# Minibinder variants against an Archangiaceae DUF4276 family protein

Target, a DUF4276 family protein from Archangiaceae (possibly a single domain of it): MGSRRVRVVVLCEGMADYRFAYRCLRQCGWREDQITANISRSGRGSAYDHVLDAYPAEVHANRKGMGQRDLLVVIDADTQPEGGRERQLAERLRVAGESARGRKERISLWVPRRQMETWVRFLKHGKADEQTDYKRIHAVRDEDRQPAAQKFARMLATRQPMPHGVVRSMRKAVDEFERIRAAPAGQSPVRRKRKGPRS

Starting binder: SELNRQPIELIRAIDRLHERIENADHDGKLSRRDARDSNAELVRILNNLTRGKQDHSDRAPRKFRQLLRDFQDLVREFERLVNR

A model of the two together, with the target as the first chain:
């Protein structure tokens, strides 16, 4: 009856991102001993580079785990165009000789726009936009982050409609979380399908 | 102490120290450089702590105790920095 969680690695830019993701995962049923941190030690200018650089190795390790490992990536969009970080991650896989992320592969990407502070603002105030640099204007206190993570965990755990006004990057993250939300025991084996003639 | 007994208690202590570092930085009681250096060490400790969960060797208790000592040293250094 209960789900059996597997180990999840959180690959992210900083401690605040990790603490947010950690709280969400704990509320969604992961035990503390199932959550592994891979956090950039660089605080500025290269934190996103750590995530990009480490991603192929984490994907490789996840694939060697044969469904006994999940990967959650948290990387700020900053000023990148829509889908920009996802394309950078995909390019790093290609260059490393790893196949593209599979459609049902248990690798979830969270790309807060412009950064995680946007999500915290929305979760606290019921609105936010993706153009404002909430980090630069110091719009978020550390004390705001834990209650926000609790609210986001409820959104991740339920199938209820998204709140009105939810920012696009949060909606995408909830969709991305579906890849790992259910325990692997409920995951169907991948089957090869014969390709028919093109119409 | 309880920190020697449970990795969970060390994880909670790391969380609290990070909050203290962020607040000190925000309030101007800690230079940006010192906050960055403190956070980098805290990150190193946490990364290694969570990675070591599958280590069943005879060295696992020693590795945990070393991380605990590193954390305690970081707390002392942080307290020194914010009280200058």

All structures and outcomes described here were predicted by computer, and none was measured in an experiment.

## The interface margins and target Met15

The first variant carried P7Q, at a proline in binder helix 1 that had no steady contact with the target. It ranked better than the starting design and became the parent. Gln7 made no steady contact either, so the contacts did not explain the gain, though removing a proline may have steadied the helix.

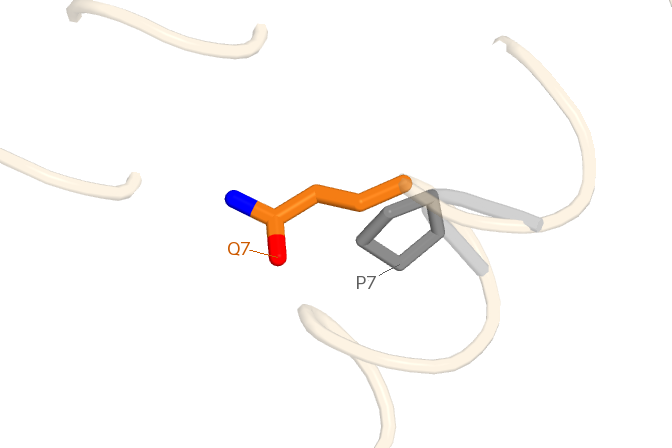
P7Q is shown with the old side chain gray and the new one orange, while target residues, otherwise blue, are too distant to appear. Here and below, any dashes link polar atoms that lie close in one sampled model; a bond that most other predictions lack is treated as absent in the text.

In helix 2, Q54Y replaced a glutamine that rested against target Arg7. The mutation was predicted to be harmless but was not kept. Tyr54 lay against the same arginine, so the ring apparently added little.

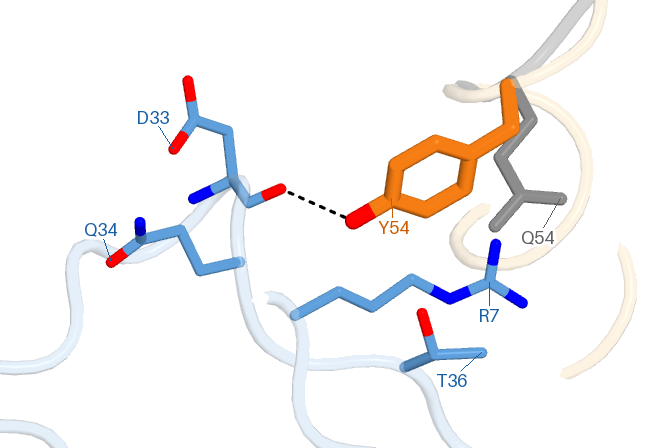
Q54Y is shown with target Arg7, Asp33, Gln34 and Thr36.

L46K changed a helix 2 leucine nestled against target Met15, Tyr18 and Ala37. The variant ranked far worse than the parent. It could not be placed reliably on the target, probably because a charged amine is costly to bury among such nonpolar neighbours.

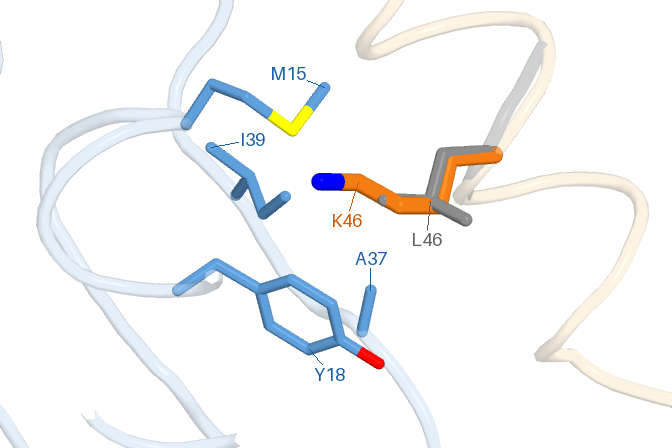
L46K is overlaid on the parent's pose, beside target Met15, Tyr18, Ala37 and Ile39.

One turn away, L42F enlarged a leucine that touched target Met15. This was predicted to be severely damaging. Phe42 still reached Met15, but binder Ile8, Asp15 and His18 lost their packing against target Glu32, Arg19 and Ala16, respectively. The bulkier ring may have pushed helix 1 out of position.

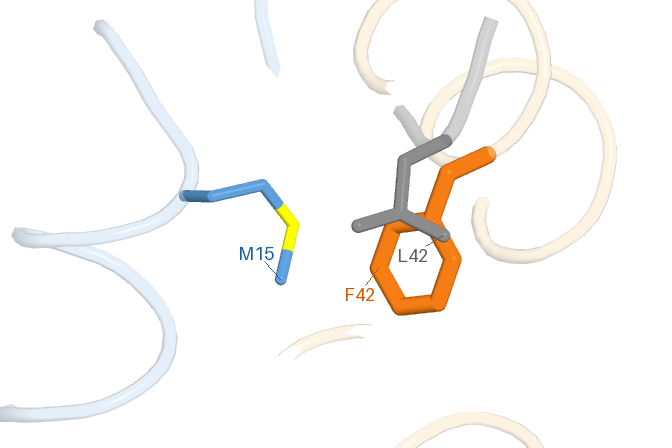
L42F is shown next to target Met15.

## The target's Arg19 helix and nearby strand

D15F replaced a helix 1 aspartate that leaned on target Arg19 and formed salt bridges with it and Arg23. The variant came out ahead in the prediction and became the parent. Phe15 spread across target Met15, Tyr18, Arg19 and Tyr22, while binder Glu19 took up a salt bridge with Arg19. Covering this largely hydrophobic surface was probably worth more than the aspartate's charge pairing.

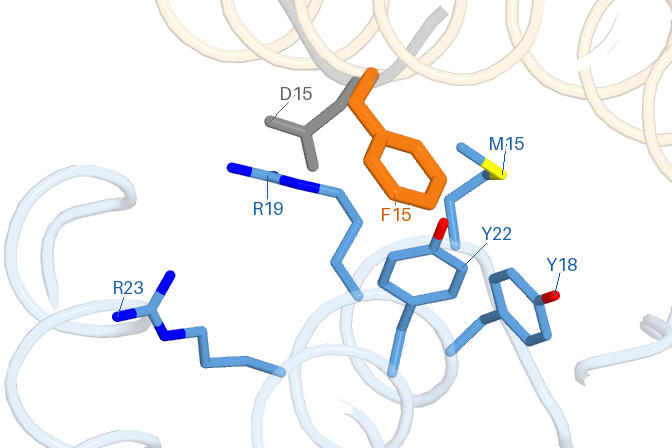
D15F is shown among target Met15, Tyr18, Arg19, Tyr22 and Arg23.

With L46Y, tyrosine took the leucine's place against target Met15, Tyr18 and Ala37. It was expected to reduce affinity sharply. Tyr46 hydrogen-bonded to target Tyr18 and reached Ile39 but left Met15, and binder Ile11 parted from target Tyr22. The new hydrogen bond apparently could not offset a poorly fitting ring.

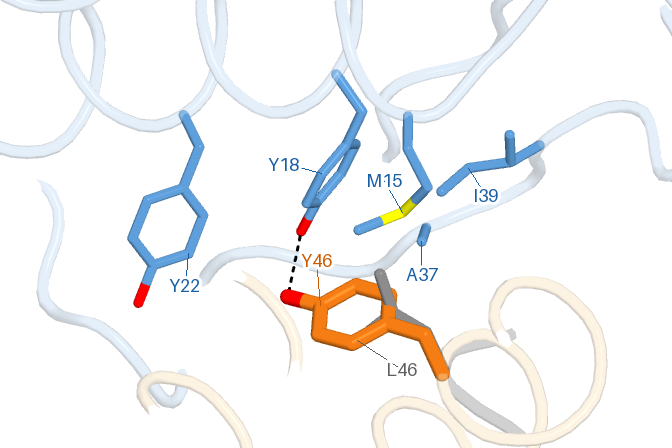
L46Y is shown with target Met15, Tyr18, Tyr22, Ala37 and Ile39.

Q54R altered a glutamine that only grazed target Arg7 in this parent. The ranking hardly moved, and the parent stayed. Arg54 settled against Arg7 despite their like charges, perhaps because solvent softened the repulsion.

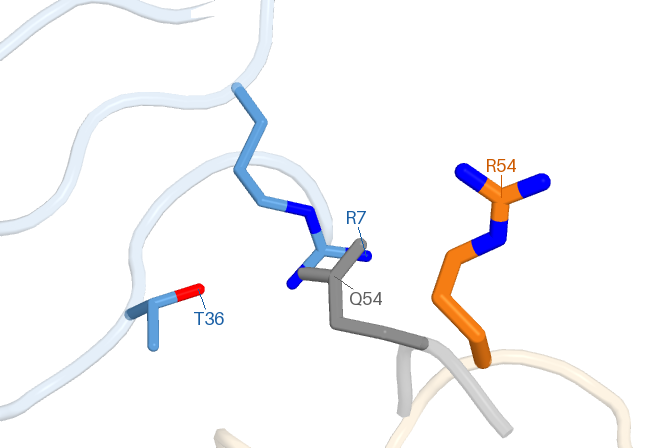
Q54R is shown near target Arg7 and Thr36.

L46W/T50L changed both the leucine facing target Met15, Tyr18 and Ala37 and a threonine that touched target Thr36 and hydrogen-bonded to the Ala37 backbone. The pair came out far behind in the prediction. Trp46 no longer met Ala37, and Leu50 contacted Thr36 and Ala37 without the hydrogen bond. Binder Glu19 also lost its salt bridge to target Arg19. Excess bulk, the missing hydroxyl or both could have been responsible.

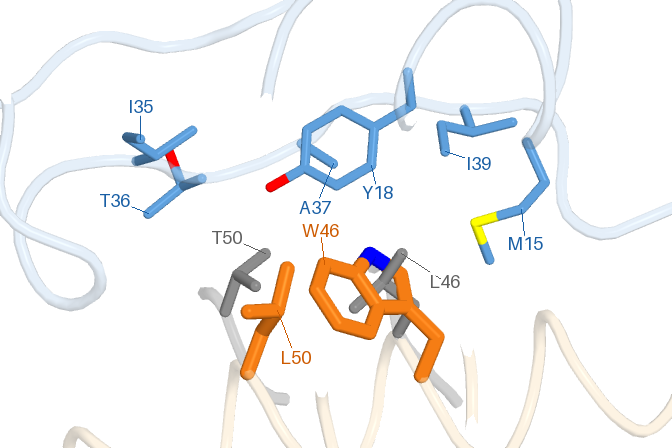
L46W/T50L is shown with target Met15, Tyr18, Ile35, Thr36, Ala37 and Ile39.

I8L/A40M combined mutations at a helix 1 isoleucine lying against target Glu32 and a helix 2 alanine just within reach of target Arg41. It was predicted to be tolerated, without benefit, and was not adopted. Leu8 stayed on Glu32 and Met40 only brushed Arg41, leaving the interface much as before.

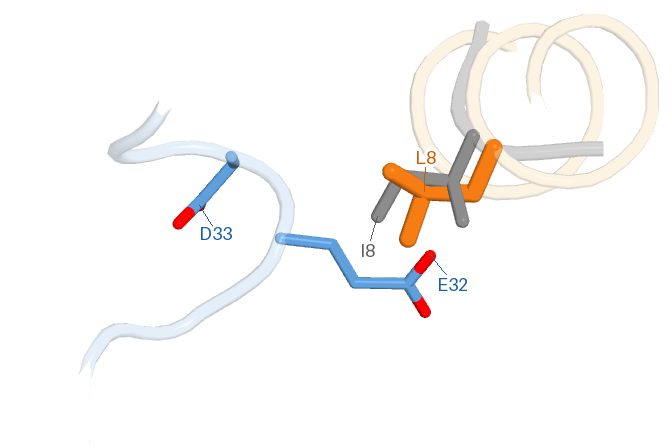
I8L is shown beside target Glu32 and Asp33.

F15E put an acid in place of the ring covering target Met15, Tyr18, Arg19 and Tyr22. It ranked far worse. Glu15 retained only the Arg19 contact, and binder Ile11, His18 and His26 also lost packing. As with aspartate, a negative charge seemed a poor substitute for hydrophobic coverage, even beside an arginine.

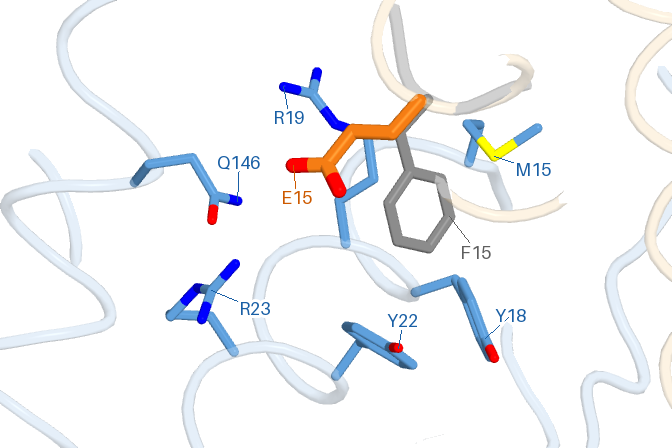
F15E is shown with target Met15, Tyr18, Arg19, Tyr22 and Arg23.

## The target's Arg41 loop and binder helix 2

A40R lengthened the alanine that skimmed target Arg41. The prediction was neutral, and the parent was retained. Arg40 did pack against Arg41, but like charges may have cancelled any benefit.

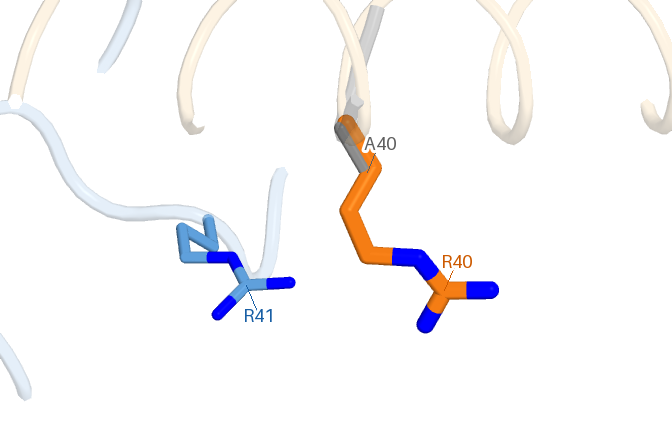
A40R is shown next to target Arg41.

From helix 1, binder His26 also rested on target Arg41, and H26Q replaced it. This variant ranked level with the parent and was set aside. Gln26 preserved the contact, suggesting that it did not depend on a ring.

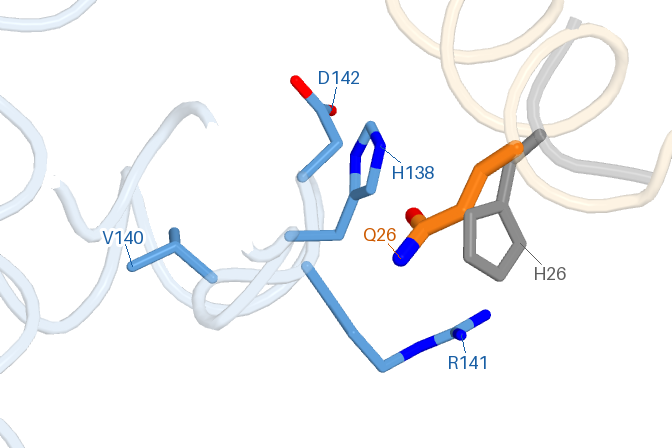
H26Q is shown with target His138, Val140, Arg141 and Asp142.

L46M exchanged the leucine on target Met15, Tyr18 and Ala37 for methionine. It was predicted to be tolerated, and leucine stayed in the parent. Met46 held Met15 and Tyr18 and traded Ala37 for Ile39, while binder Ile14 and Leu42 gained contact with Met15. A flexible, nonpolar chain of similar volume could presumably adapt to the same space.

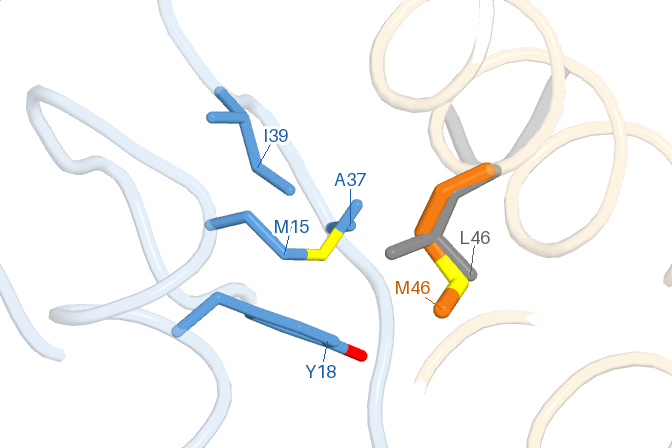
L46M is shown among target Met15, Tyr18, Ala37 and Ile39.

R36I/A40I replaced a binder arginine near the like-charged target Arg44, along with the alanine at the fringe of target Arg41. No clear change in affinity was expected, and neither mutation was kept. Ile36 and Ile40 made only glancing contact with target Gly43 and Arg41, respectively, probably too little to matter.

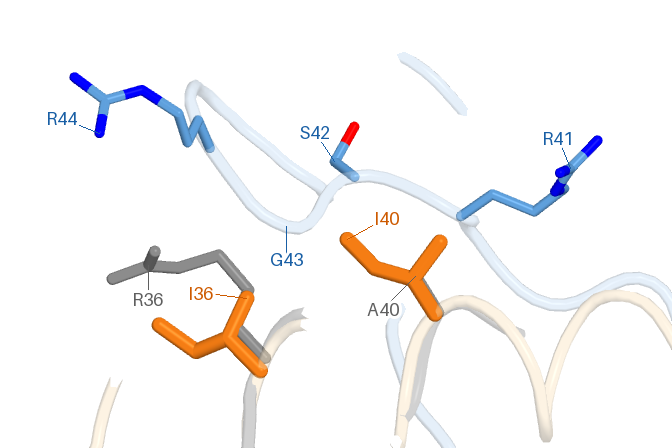
R36I/A40I is shown along target Arg41, Ser42, Gly43 and Arg44.

L46F placed phenylalanine where leucine met target Met15, Tyr18 and Ala37. The mutation was predicted to be very harmful. Phe46 kept those neighbours and added target Ile39, but binder Ile11 and Thr50 lost their packing against target Tyr22 and Thr36. A large, rigid ring here seemed to disturb the surrounding fit, with or without tyrosine's hydroxyl.

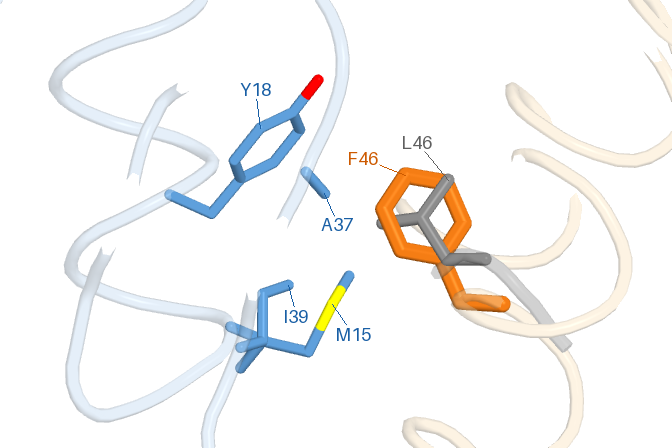
L46F is shown with target Met15, Tyr18, Ala37 and Ile39.

Q54H changed the glutamine in marginal contact with target Arg7. It came out even with the parent and was not carried forward. His54 had no lasting contact with the target, suggesting that this position contributed little.

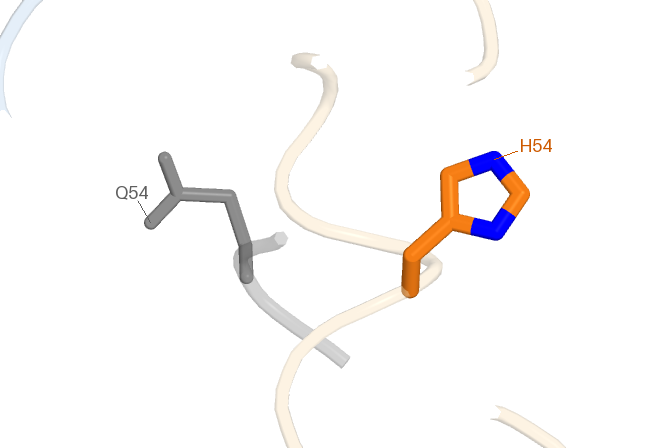
Q54H is shown with the parent overlaid on the variant's pose and no target residue near enough to draw.

## Around target Arg19 and Asp33

E19T/K53I removed a charge from each of binder helices 1 and 2. Glu19 had formed a salt bridge with target Arg19 but sat near the acidic target Asp142, and Lys53 had scarcely reached target Arg7 and Asp33. The pair was predicted to be advantageous and was kept.

Thr19 hydrogen-bonded to target Arg19, as did the backbone of binder Phe15, and Ile53 lay against target Asp33. Binder Glu22 left target Asp142 and gained a salt bridge with target Arg145. Reduced repulsion and added packing may both have helped, but neither mutation was tried alone.

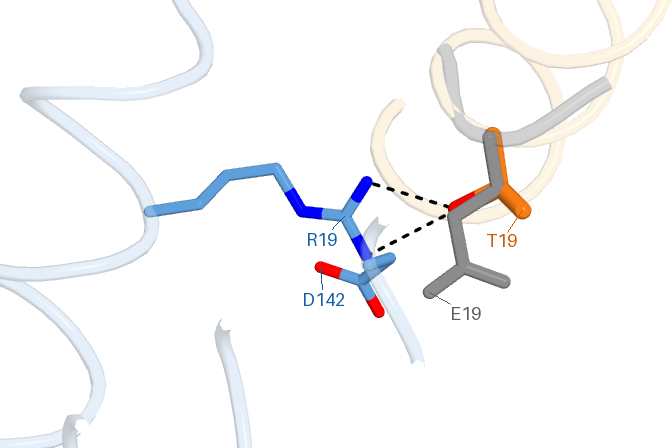
E19T is shown with target Arg19 and Asp142.

## The interface as a whole

The best design carried P7Q/D15F/E19T/K53I. It ranked far better than the start, and its interface was predicted with confidence.

Final binder: SELNRQQIELIRAIFRLHTRIENADHDGKLSRRDARDSNAELVRILNNLTRGIQDHSDRAPRKFRQLLRDFQDLVREFERLVNR

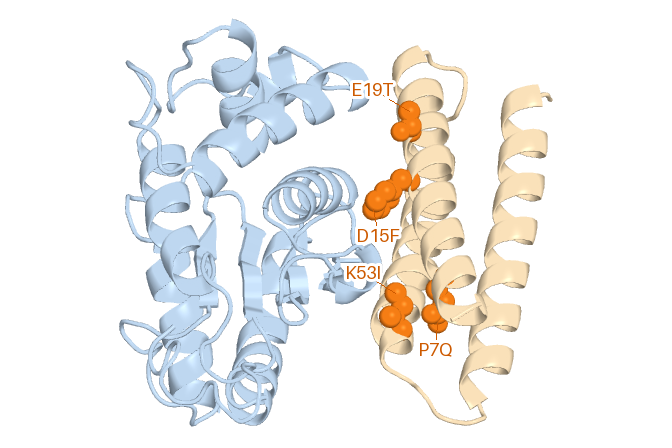
The final complex is shown with the target pale blue, the binder pale orange and the side chains that differ from the start as orange spheres.

The predictions favoured a hydrophobic centre over target Met15, Tyr18 and Tyr22, with a different shape at each binder position. Position 15 did better with phenylalanine than with either acid. Position 46 called for leucine or methionine, and position 42 preferred leucine to phenylalanine.

Around that centre, the favoured model used polar side chains. Binder Asn47 and Thr50 hydrogen-bonded to the target's strand backbone at Ile39 and Ala37, and binder His18 and Thr19 to target Arg19. Binder Arg12, Glu22 and Asp27 formed salt bridges with target Glu32, Arg145 and Arg141, respectively. None of these interactions was tested in isolation. The predictions also preferred glutamine to proline at binder position 7, and Thr19 with Ile53 to the original charged residues, while positions 8, 26, 36, 40 and 54 were indifferent to the mutations tried.

The choices to avoid, according to the predictions, were an acid at binder position 15, lysine at 46, and aromatic bulk at 42 or 46.